An exposed β-strand edge poses two chemical problems for a binder: its backbone needs hydrogen-bond partners, and the nonpolar side chains beside it need a cover of matching shape. Here the edge belonged to a WD40 repeat domain-containing protein from unclassified Leptolyngbyaceae, and the binder was a 69-residue minibinder. All structures were computed, and each reported effect rested on a prediction of the interface rather than a measurement.

Target sequence, possibly one domain of the protein: MGEPGGHKDVVSAVTFSSDGQQLASASWDKSVKLWNAATGQLLQTFQGHGDRVTTVTFIDEQAIASASLDNTVKIWNAQTGQSLQNIAAHSDWVLSVTAQPSAQTLVSSSSDATIKVWR

Starting binder: MVEIRVDREENKIIITVEGDLDEESLSEILERADRKAREYLKDPERAVLEIIPKGGKYNFDLEFLARFQ

Predicted starting complex, target first:
Amino acid sequence: MGEPGGHKDVVSAVTFSSDGQQLASASWDKSVKLWNAATGQLLQTFQGHGDRVTTVTFIDEQAIASASLDNTVKIWNAQTGQSLQNIAAHSDWVLSVTAQPSAQTLVSSSSDATIKVWR
Amino acid sequence: MVEIRVDREENKIIITVEGDLDEESLSEILERADRKAREYLKDPERAVLEIIPKGGKYNFDLEFLARFQ
């Protein structure tokens, strides 16, 4: 997080993986970053959002979801950095995304005044 | 007030809630939505639930929704 290659704008959210070994960060610089929680080493940078990233969550240790003011939720492979899915989730800013790995469910909320449950 | 609509084209259940919403009432609403999905949708297991709160206050978090099965 303070390492070389850190975020270039406000860090909007930080979350740990369920096993505590990884840290994901979302930023207004339109990126998500993944870090080794014990060492602080930058492991991945996920780029592709068209606007500020508002939240980030782990689906599991291998997948991350991010929400953005570009109205989308994106799913990323945590190991490879590859984009797995782009969800045109809402008609306005996505403000929050959360996940329940055991139920394989994502929930997103938006300025479009809706909450959506994705299975 | 709760209105539940079915959108078969989008494989979606649309839930409009007027007034306050808590975990107990939300659980009842989600059960009703699941029954409608199983009755009317082609793929109820993959249905998107769209919740439209029309004001009021709610005493639940999004993780509650994510855990609902």
């Amino acid at each position: 997080m303070g390492e070389p290659g850190g975020h270039k704008d406000v860090v909007s959210a930080v979350t740990f993986s369920s096993d505590g070994q990884q840290l994901a960060s979302a930023s207004w610089d339109k990126s998500v970053k993944l870090w080794n929680a014990a060492t602080g080493q930058l492991l991945q940078t996920f780029q592709g959002h068209g606007d500020r990233v508002t939240t980030v969550t782990f689906i599991d240790e291998q997948a991350i979801a991010s929400a953005s003011l570009d109205n989308t939720v994106k799913i990323w492979n945590a190991q490879t950095g590859q984009s797995l899915q782009n969800i045109a989730a809402h008609s306005d800013w996505v403000l929050s995304v959360t996940a329940q790995p055991s139920a394989q469910t994502l929930v997103s909320s938006s300025s479009d005044a809706t909450i959506k449950v994705w299975r | 007030m709760v209105e539940i609509r079915v959108d078969r084209e989008e494989n979606k259940i649309i839930i409009t809630v007027e007034g306050d919403l808590d975990e107990e009432s939300l659980s009842e609403i989600l059960e009703r939505a699941d029954r409608k999905a199983r009755e009317y949708l082609k793929d109820p297991e993959r249905a998107v639930l769209e919740i439209i709160p029309k004001g009021g206050k709610y005493n639940f978090d999004l993780e509650f929704l994510a855990r609902f099965q």

In the starting model, binder strand 3 paired with the target backbone at I115 and V117, while binder helix 2 lay across the neighbouring sheet around target V107. Each step mutated the current lead, meaning the best binder design up to that point.

## Step 1: P53F

Binder P53, in strand 3, only grazed target A113. Following P53F, predicted binding was enhanced, and the variant became the current lead. F53 formed a backbone hydrogen bond with target A113 and rested against target I115. Binder Y58 also reached target I115, and binder L65 reached target V117. Proline has no backbone NH, so replacing it probably extended the strand pairing, with the ring adding nonpolar cover.

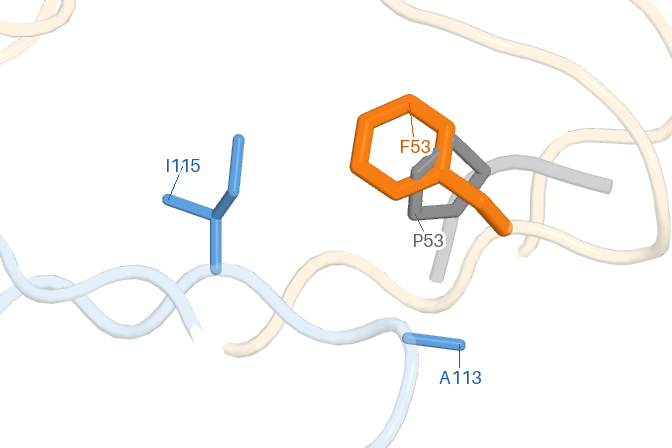
P53F beside target A113 and I115, with the old side chain gray, the new one orange and target residues blue. Dashes in these pictures mark polar contacts in a single prediction; the text goes by what most predictions agree on, which may be fewer bonds.

## Step 2: I51A/A66P

Binder I51 paired with the backbone of target I115, and A66 in helix 2 lightly brushed the target around Q100 and V107. The computed verdict was strongly destabilizing for binding, and the pair was dropped. No reliable bound structure emerged. Proline may have disrupted the helix, or alanine may have left a cavity beside the strand.

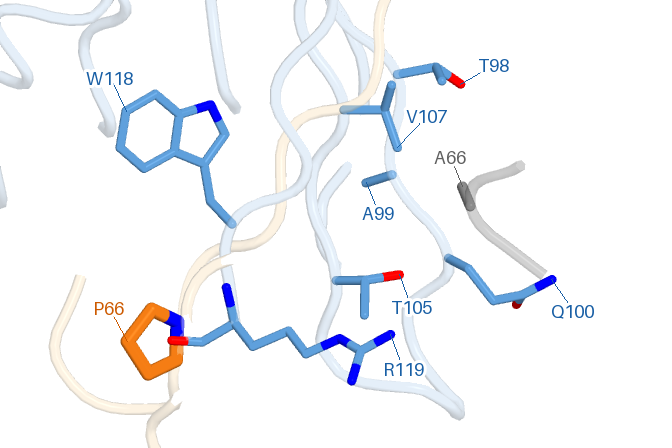
A66P overlaid on the earlier pose, near target T98, Q100, T105 and V107.

## Step 3: F60Y/Q69Y

Both were binder loop positions: F60 lay against target I115, and Q69 scarcely reached target A103. The variant was flagged as probably far looser than the current lead and was discarded. Its placement was uncertain, leaving no contacts to explain the loss. Burying a new hydroxyl near target I115 was one possible cost.

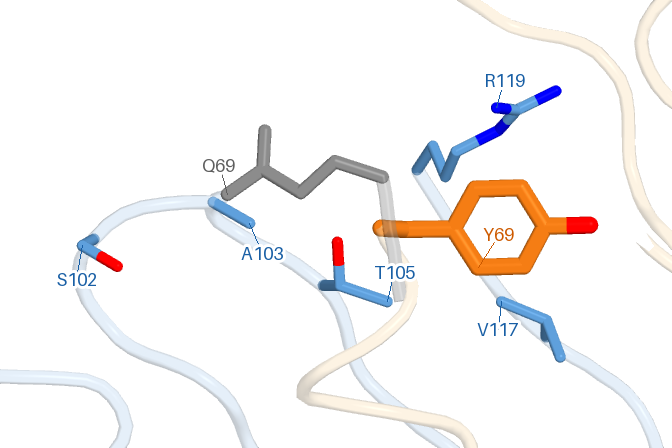
Q69Y with target A103, T105, V117 and R119.

## Step 4: S25L/L49I

Binder S25, in helix 1, had no consistent target contact, while L49 in strand 3 met target V117 through both backbone and side chain. Once S25L/L49I was introduced, the prediction improved, and both mutations were kept. I49 held the same contacts and added target R119, which also gained hydrogen bonds to the backbone of binder P44 and A47. L25 still made no lasting contact. The strand-favoring, β-branched isoleucine was thus the likelier contributor, although neither mutation was tested alone.

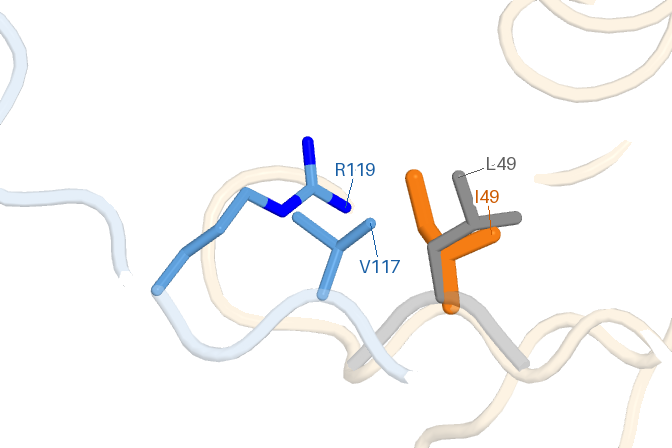
L49I with target V117 and R119.

## Step 5: Y58P/R67A

Binder loop residue Y58 leaned on target I115, and R67 in helix 2 on target Q100. Carrying Y58P/R67A, the binder was improved in predicted binding and became the current lead. P58 still covered target I115, A67 largely let go of target Q100, and binder A66 settled against target V107. Proline may have stiffened the loop, or the smaller residue at 67 may have let the helix sit closer.

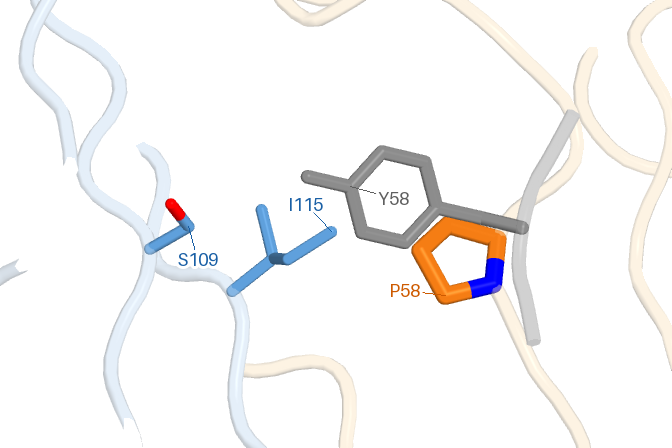
Y58P with target S109 and I115.

## Step 6: I49F/F53L

In binder strand 3, I49 touched target V117 and R119, and F53 touched target A113 and I115. Modelled in complex, the variant seemed a much weaker binder and was set aside. Both new residues kept those partners, but binder P58 left target I115. Target R119 traded its hydrogen bonds to binder P44 and A47 for a salt bridge with binder D34. The altered side-chain shapes apparently disturbed the surrounding fit even though the strand pairing survived.

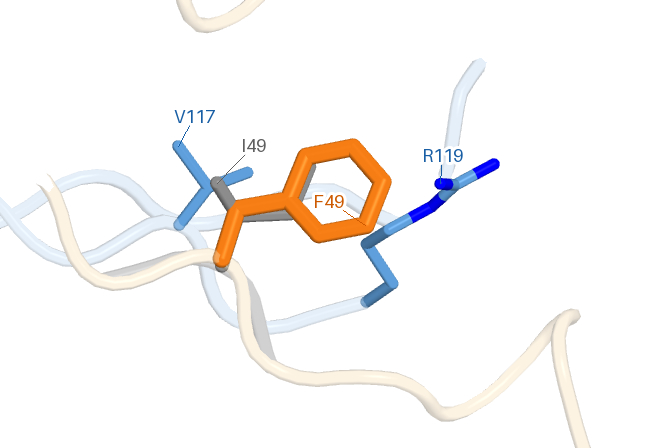
I49F with target V117 and R119.

## Step 7: E63A/L65V

In binder helix 2, E63 rested on target T98, and L65 on target V107 and V117. The pair was predicted to destabilize binding severely and was not kept. A63 hardly reached target T98, V65 lost target V117, and target R119 parted from binder P44, A47 and I49. Valine was plausibly too short to span both target valines, though trimming E63 could also have contributed.

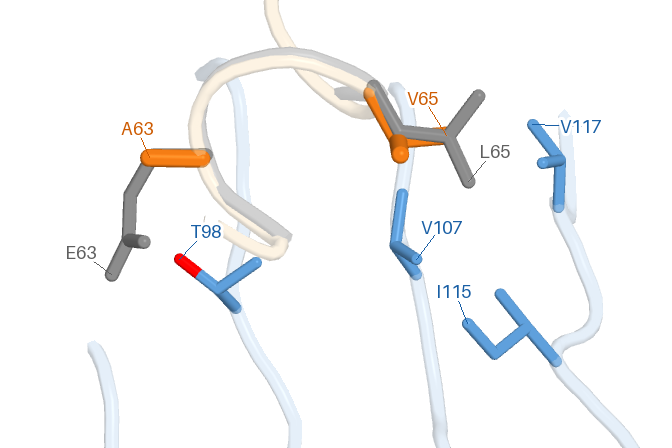
E63A/L65V with target T98, V107, I115 and V117.

## Step 8: E45P/A67R

Binder loop residue E45 skimmed target R119, and A67 skimmed target Q100. The prediction flagged this variant as probably looser, so the current lead stood. The restored R67 lay against target Q100 again, while binder A66 lost target V107. This mirrored step 5 and suggested that arginine here shifted the helix, although an effect of P45 could not be excluded.

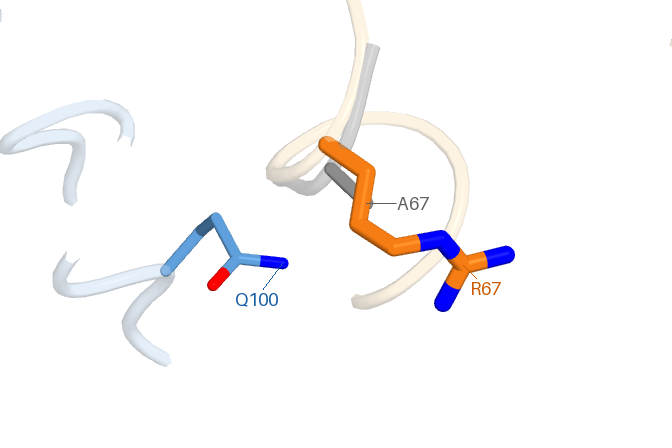
A67R with target Q100.

## Step 9: V48M/A66V

Binder V48, in strand 3, contacted target W118, and A66 contacted target V107. With V48M/A66V introduced, predicted binding was about the same, and the current lead was retained. M48 added target K116, V66 spread over target T98, A99, Q100 and T105, and binder Q69 engaged target T105, V117 and R119. Binder E63 lost target T98. The broader contact brought no evident benefit, perhaps because it was offset by valine's poor fit to a helix.

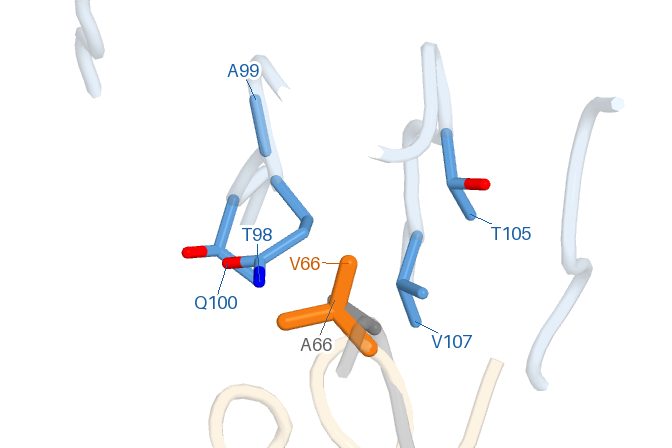
A66V with target T98, A99, Q100, T105 and V107.

## Step 10: E50Q/L65I

Binder E50, in strand 3, lay along target K116, and L65 bridged target V107 and V117. Carrying both mutations, the binder was greatly impaired in computed binding and went no further. Q50 added target T114, while I65 exchanged target V117 for I115. Target R119 left binder P44, A47 and I49 for D34. As in step 7, β-branching at 65 may have fitted poorly, but removing a negative charge near target K116 was another candidate.

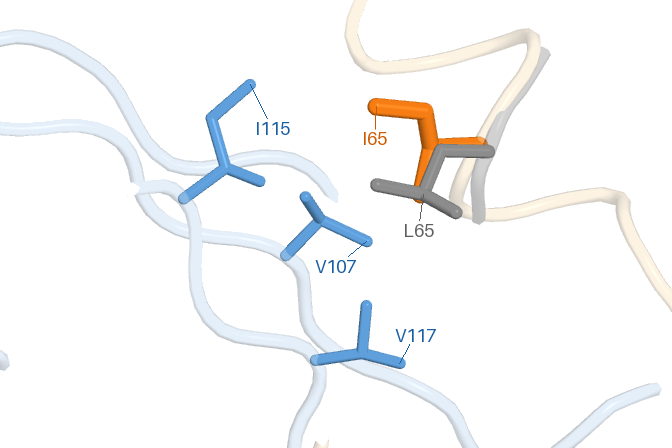
L65I with target V107, I115 and V117.

## Step 11: V48W/L62R

Binder V48 touched target W118, and L62 in helix 2 sat among target V107, S109 and I115. The modelled variant appeared to bind far more weakly and was rejected. It could not be placed with confidence. Arginine at 62 would have pushed a charge into a largely nonpolar patch, and tryptophan at 48 may have crowded target W118.

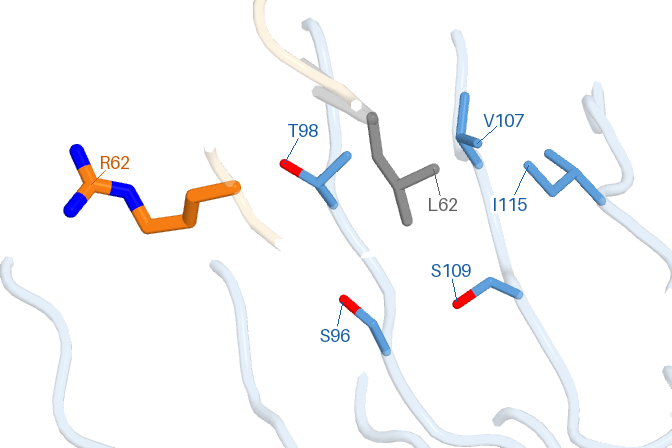
L62R overlaid on the earlier pose, near target S96, T98, V107, S109 and I115.

## Step 12: I49L/E63A

Binder I49 met target V117 and R119, and E63 met target T98. Following these mutations, predicted binding was reduced, and neither was adopted. L49 kept target V117 but lost R119, whose hydrogen bonds to binder P44 and A47 also disappeared. A63 made only glancing contact with target T98. This reversal of the gains in step 4 supported a preference for isoleucine at 49, with E63A as a confounder.

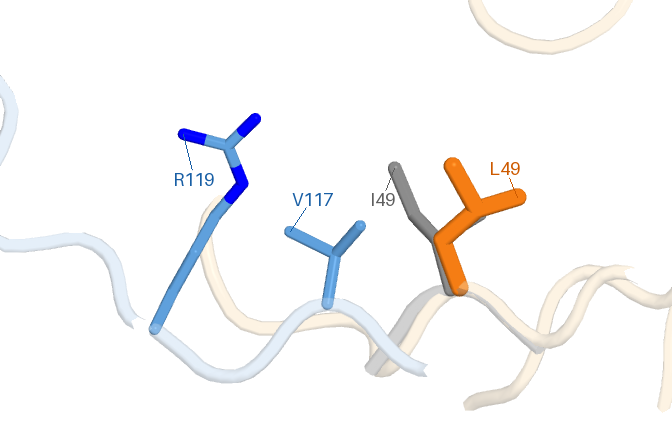
I49L with target V117 and R119.

## Step 13: A66K

The methyl group of binder A66 faced target V107. The computed verdict on A66K was strongly destabilizing for binding, and the current lead stayed. No dependable complex was obtained. Since valine had been tolerated here in step 9, the likely problem was the length and charge of lysine in the space between helix and sheet.

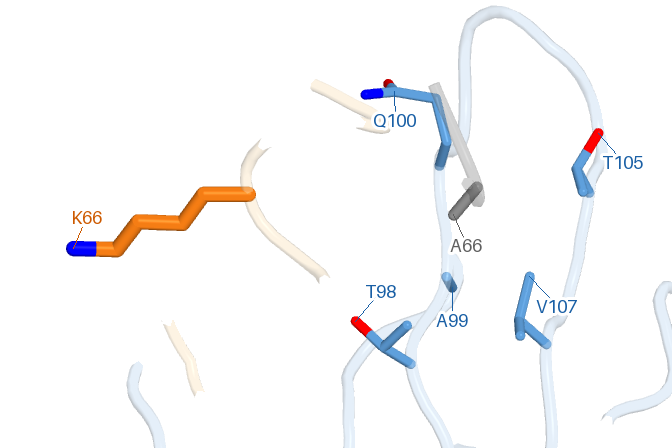
A66K overlaid on the earlier pose, near target T98, Q100, T105 and V107.

## Step 14: E63K/L65S

Binder E63 contacted target T98, and L65 covered target V107 and V117. This pair was flagged as probably much looser than the current lead and was dropped. The bound arrangement was unresolved. Serine presumably removed nonpolar cover from the two valines, while the cost of reversing the charge at 63 could not be separated out.

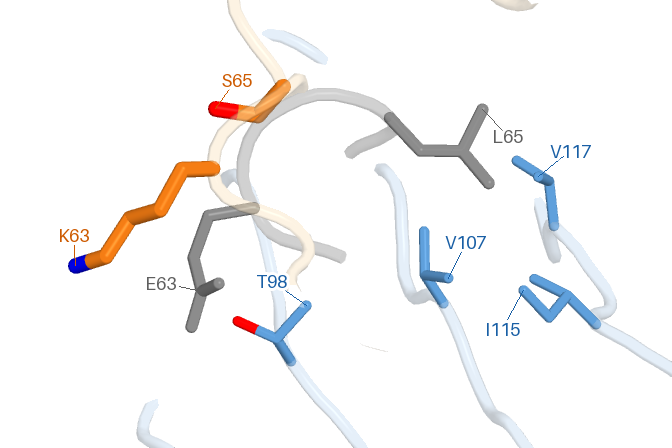
E63K/L65S overlaid on the earlier pose, near target T98, V107, I115 and V117.

## Step 15: E50N/I51V

Binder E50 flanked target K116, and I51 hydrogen-bonded to the backbone of target I115. When both were shortened, the prediction was severe impairment, and the variant was discarded. There was no trustworthy pose to inspect. Asparagine removed a charge and is a poor strand former, while valine removed bulk, so either could have loosened the pairing strand.

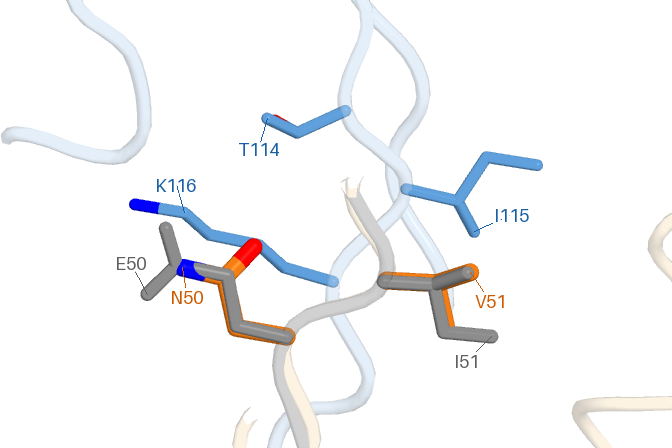
E50N/I51V with target T114, I115 and K116.

## Step 16: I51F/Q69F

Binder I51 held target I115 through its backbone alone, and the terminal Q69 had no persistent target contact. Carrying I51F/Q69F, the binder was improved in predicted binding and became the current lead. F51 kept the hydrogen bond and added side-chain contact with target I115, while F69 lay across target T105, V117 and R119. Binder L62 gained target S108, although binder F60 and A66 lost their packing. Both rings probably buried more nonpolar surface, in shares this step could not distinguish.

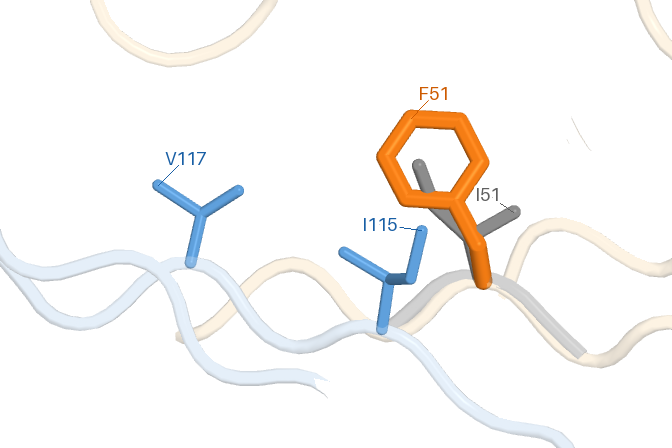
I51F with target I115 and V117.

## Step 17: P58E/F69W

Binder P58 covered target I115, and F69 covered target T105, V117 and R119. In the model, the variant seemed a far weaker binder, and it was not carried forward. Its position on the target was unclear. Glutamate may have been unwelcome beside the nonpolar target I115, or tryptophan too large for the space at 69.

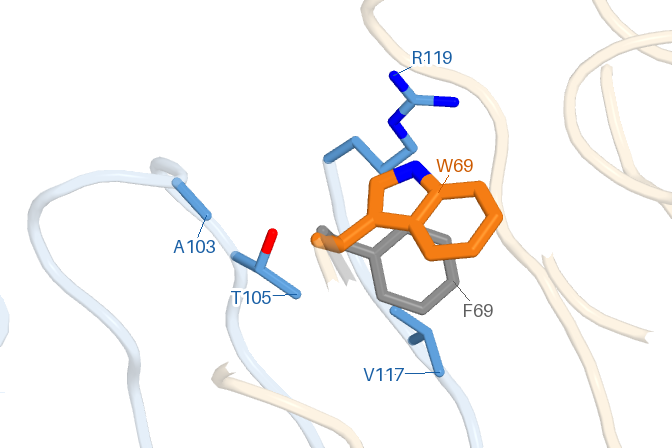
F69W with target A103, T105, V117 and R119.

## Step 18: P44W/I52Y

The backbone of binder loop residue P44 hydrogen-bonded to target R119, and I52 in strand 3 just brushed target A113 and T114. Following P44W/I52Y, computed binding was reduced, leaving the current lead in place. W44 kept the hydrogen bond, Y52 pressed against target A113 and T114, and binder E50 gained a salt bridge with target K116. These contacts did not explain the decline.

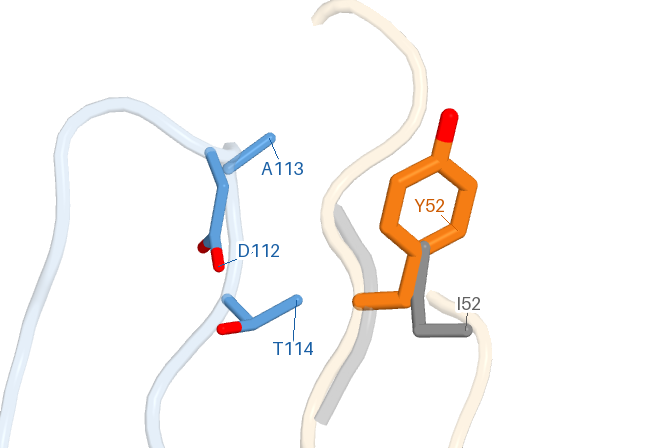
I52Y with target D112, A113 and T114.

## Step 19: F69N

The ring of binder F69 spanned target T105, V117 and R119. F69N was predicted to be strongly destabilizing for binding and was rejected. N69 only grazed target A103, and binder L62 lost target S96, S108 and S109, although binder F60 and A66 regained their packing. This single mutation isolated the importance of F69 in this design, probably as a nonpolar anchor that also helped seat helix 2.

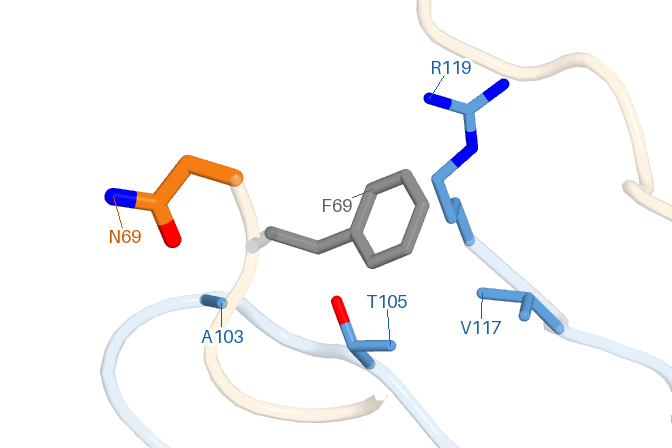
F69N with target A103, T105, V117 and R119.

## The resulting design and the target's preferences

The best design came from step 16 and carried S25L/L49I/I51F/P53F/Y58P/R67A/Q69F. It was predicted to bind far better than the start, with a confidently modelled interface.

Final binder: MVEIRVDREENKIIITVEGDLDEELLSEILERADRKAREYLKDPERAVIEFIFKGGKPNFDLEFLAAFF

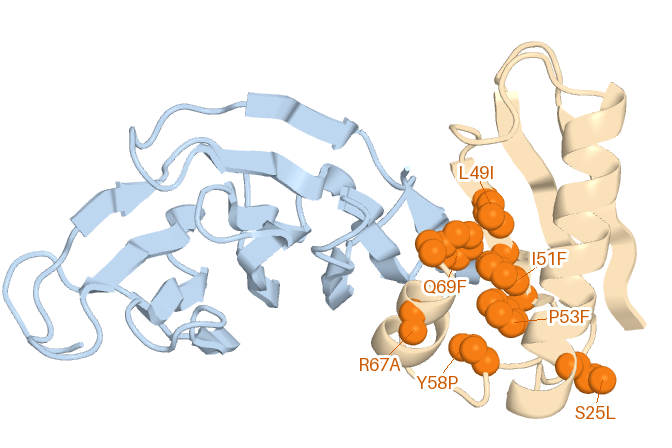
The final complex, with the target pale blue, the binder pale orange and side chains that differ from the start as orange spheres.

The predictions favored a binder strand whose positions 49, 51 and 53 paired with target V117, I115 and A113, with isoleucine at 49 and phenylalanine at the other two. Around it, they favored nonpolar cover for target V107, I115 and V117, supplied by binder P58, L62, L65 and F69. Hydrogen bonds from the backbone of binder P44 and A47 to target R119 accompanied the better designs, as did alanine at 67. The evidence was cleanest for F53, F69 and avoiding lysine at 66, since the other mutations came in pairs.

Variants fared worse in prediction when they brought charge to binder positions 58, 62 or 66, put proline into helix 2, shrank residue 51, or replaced I49, L65 or F69, even with similar side chains. Extra contacts alone were not enough: the predictions favored an intact strand pairing flanked by nonpolar side chains of closely matched shape.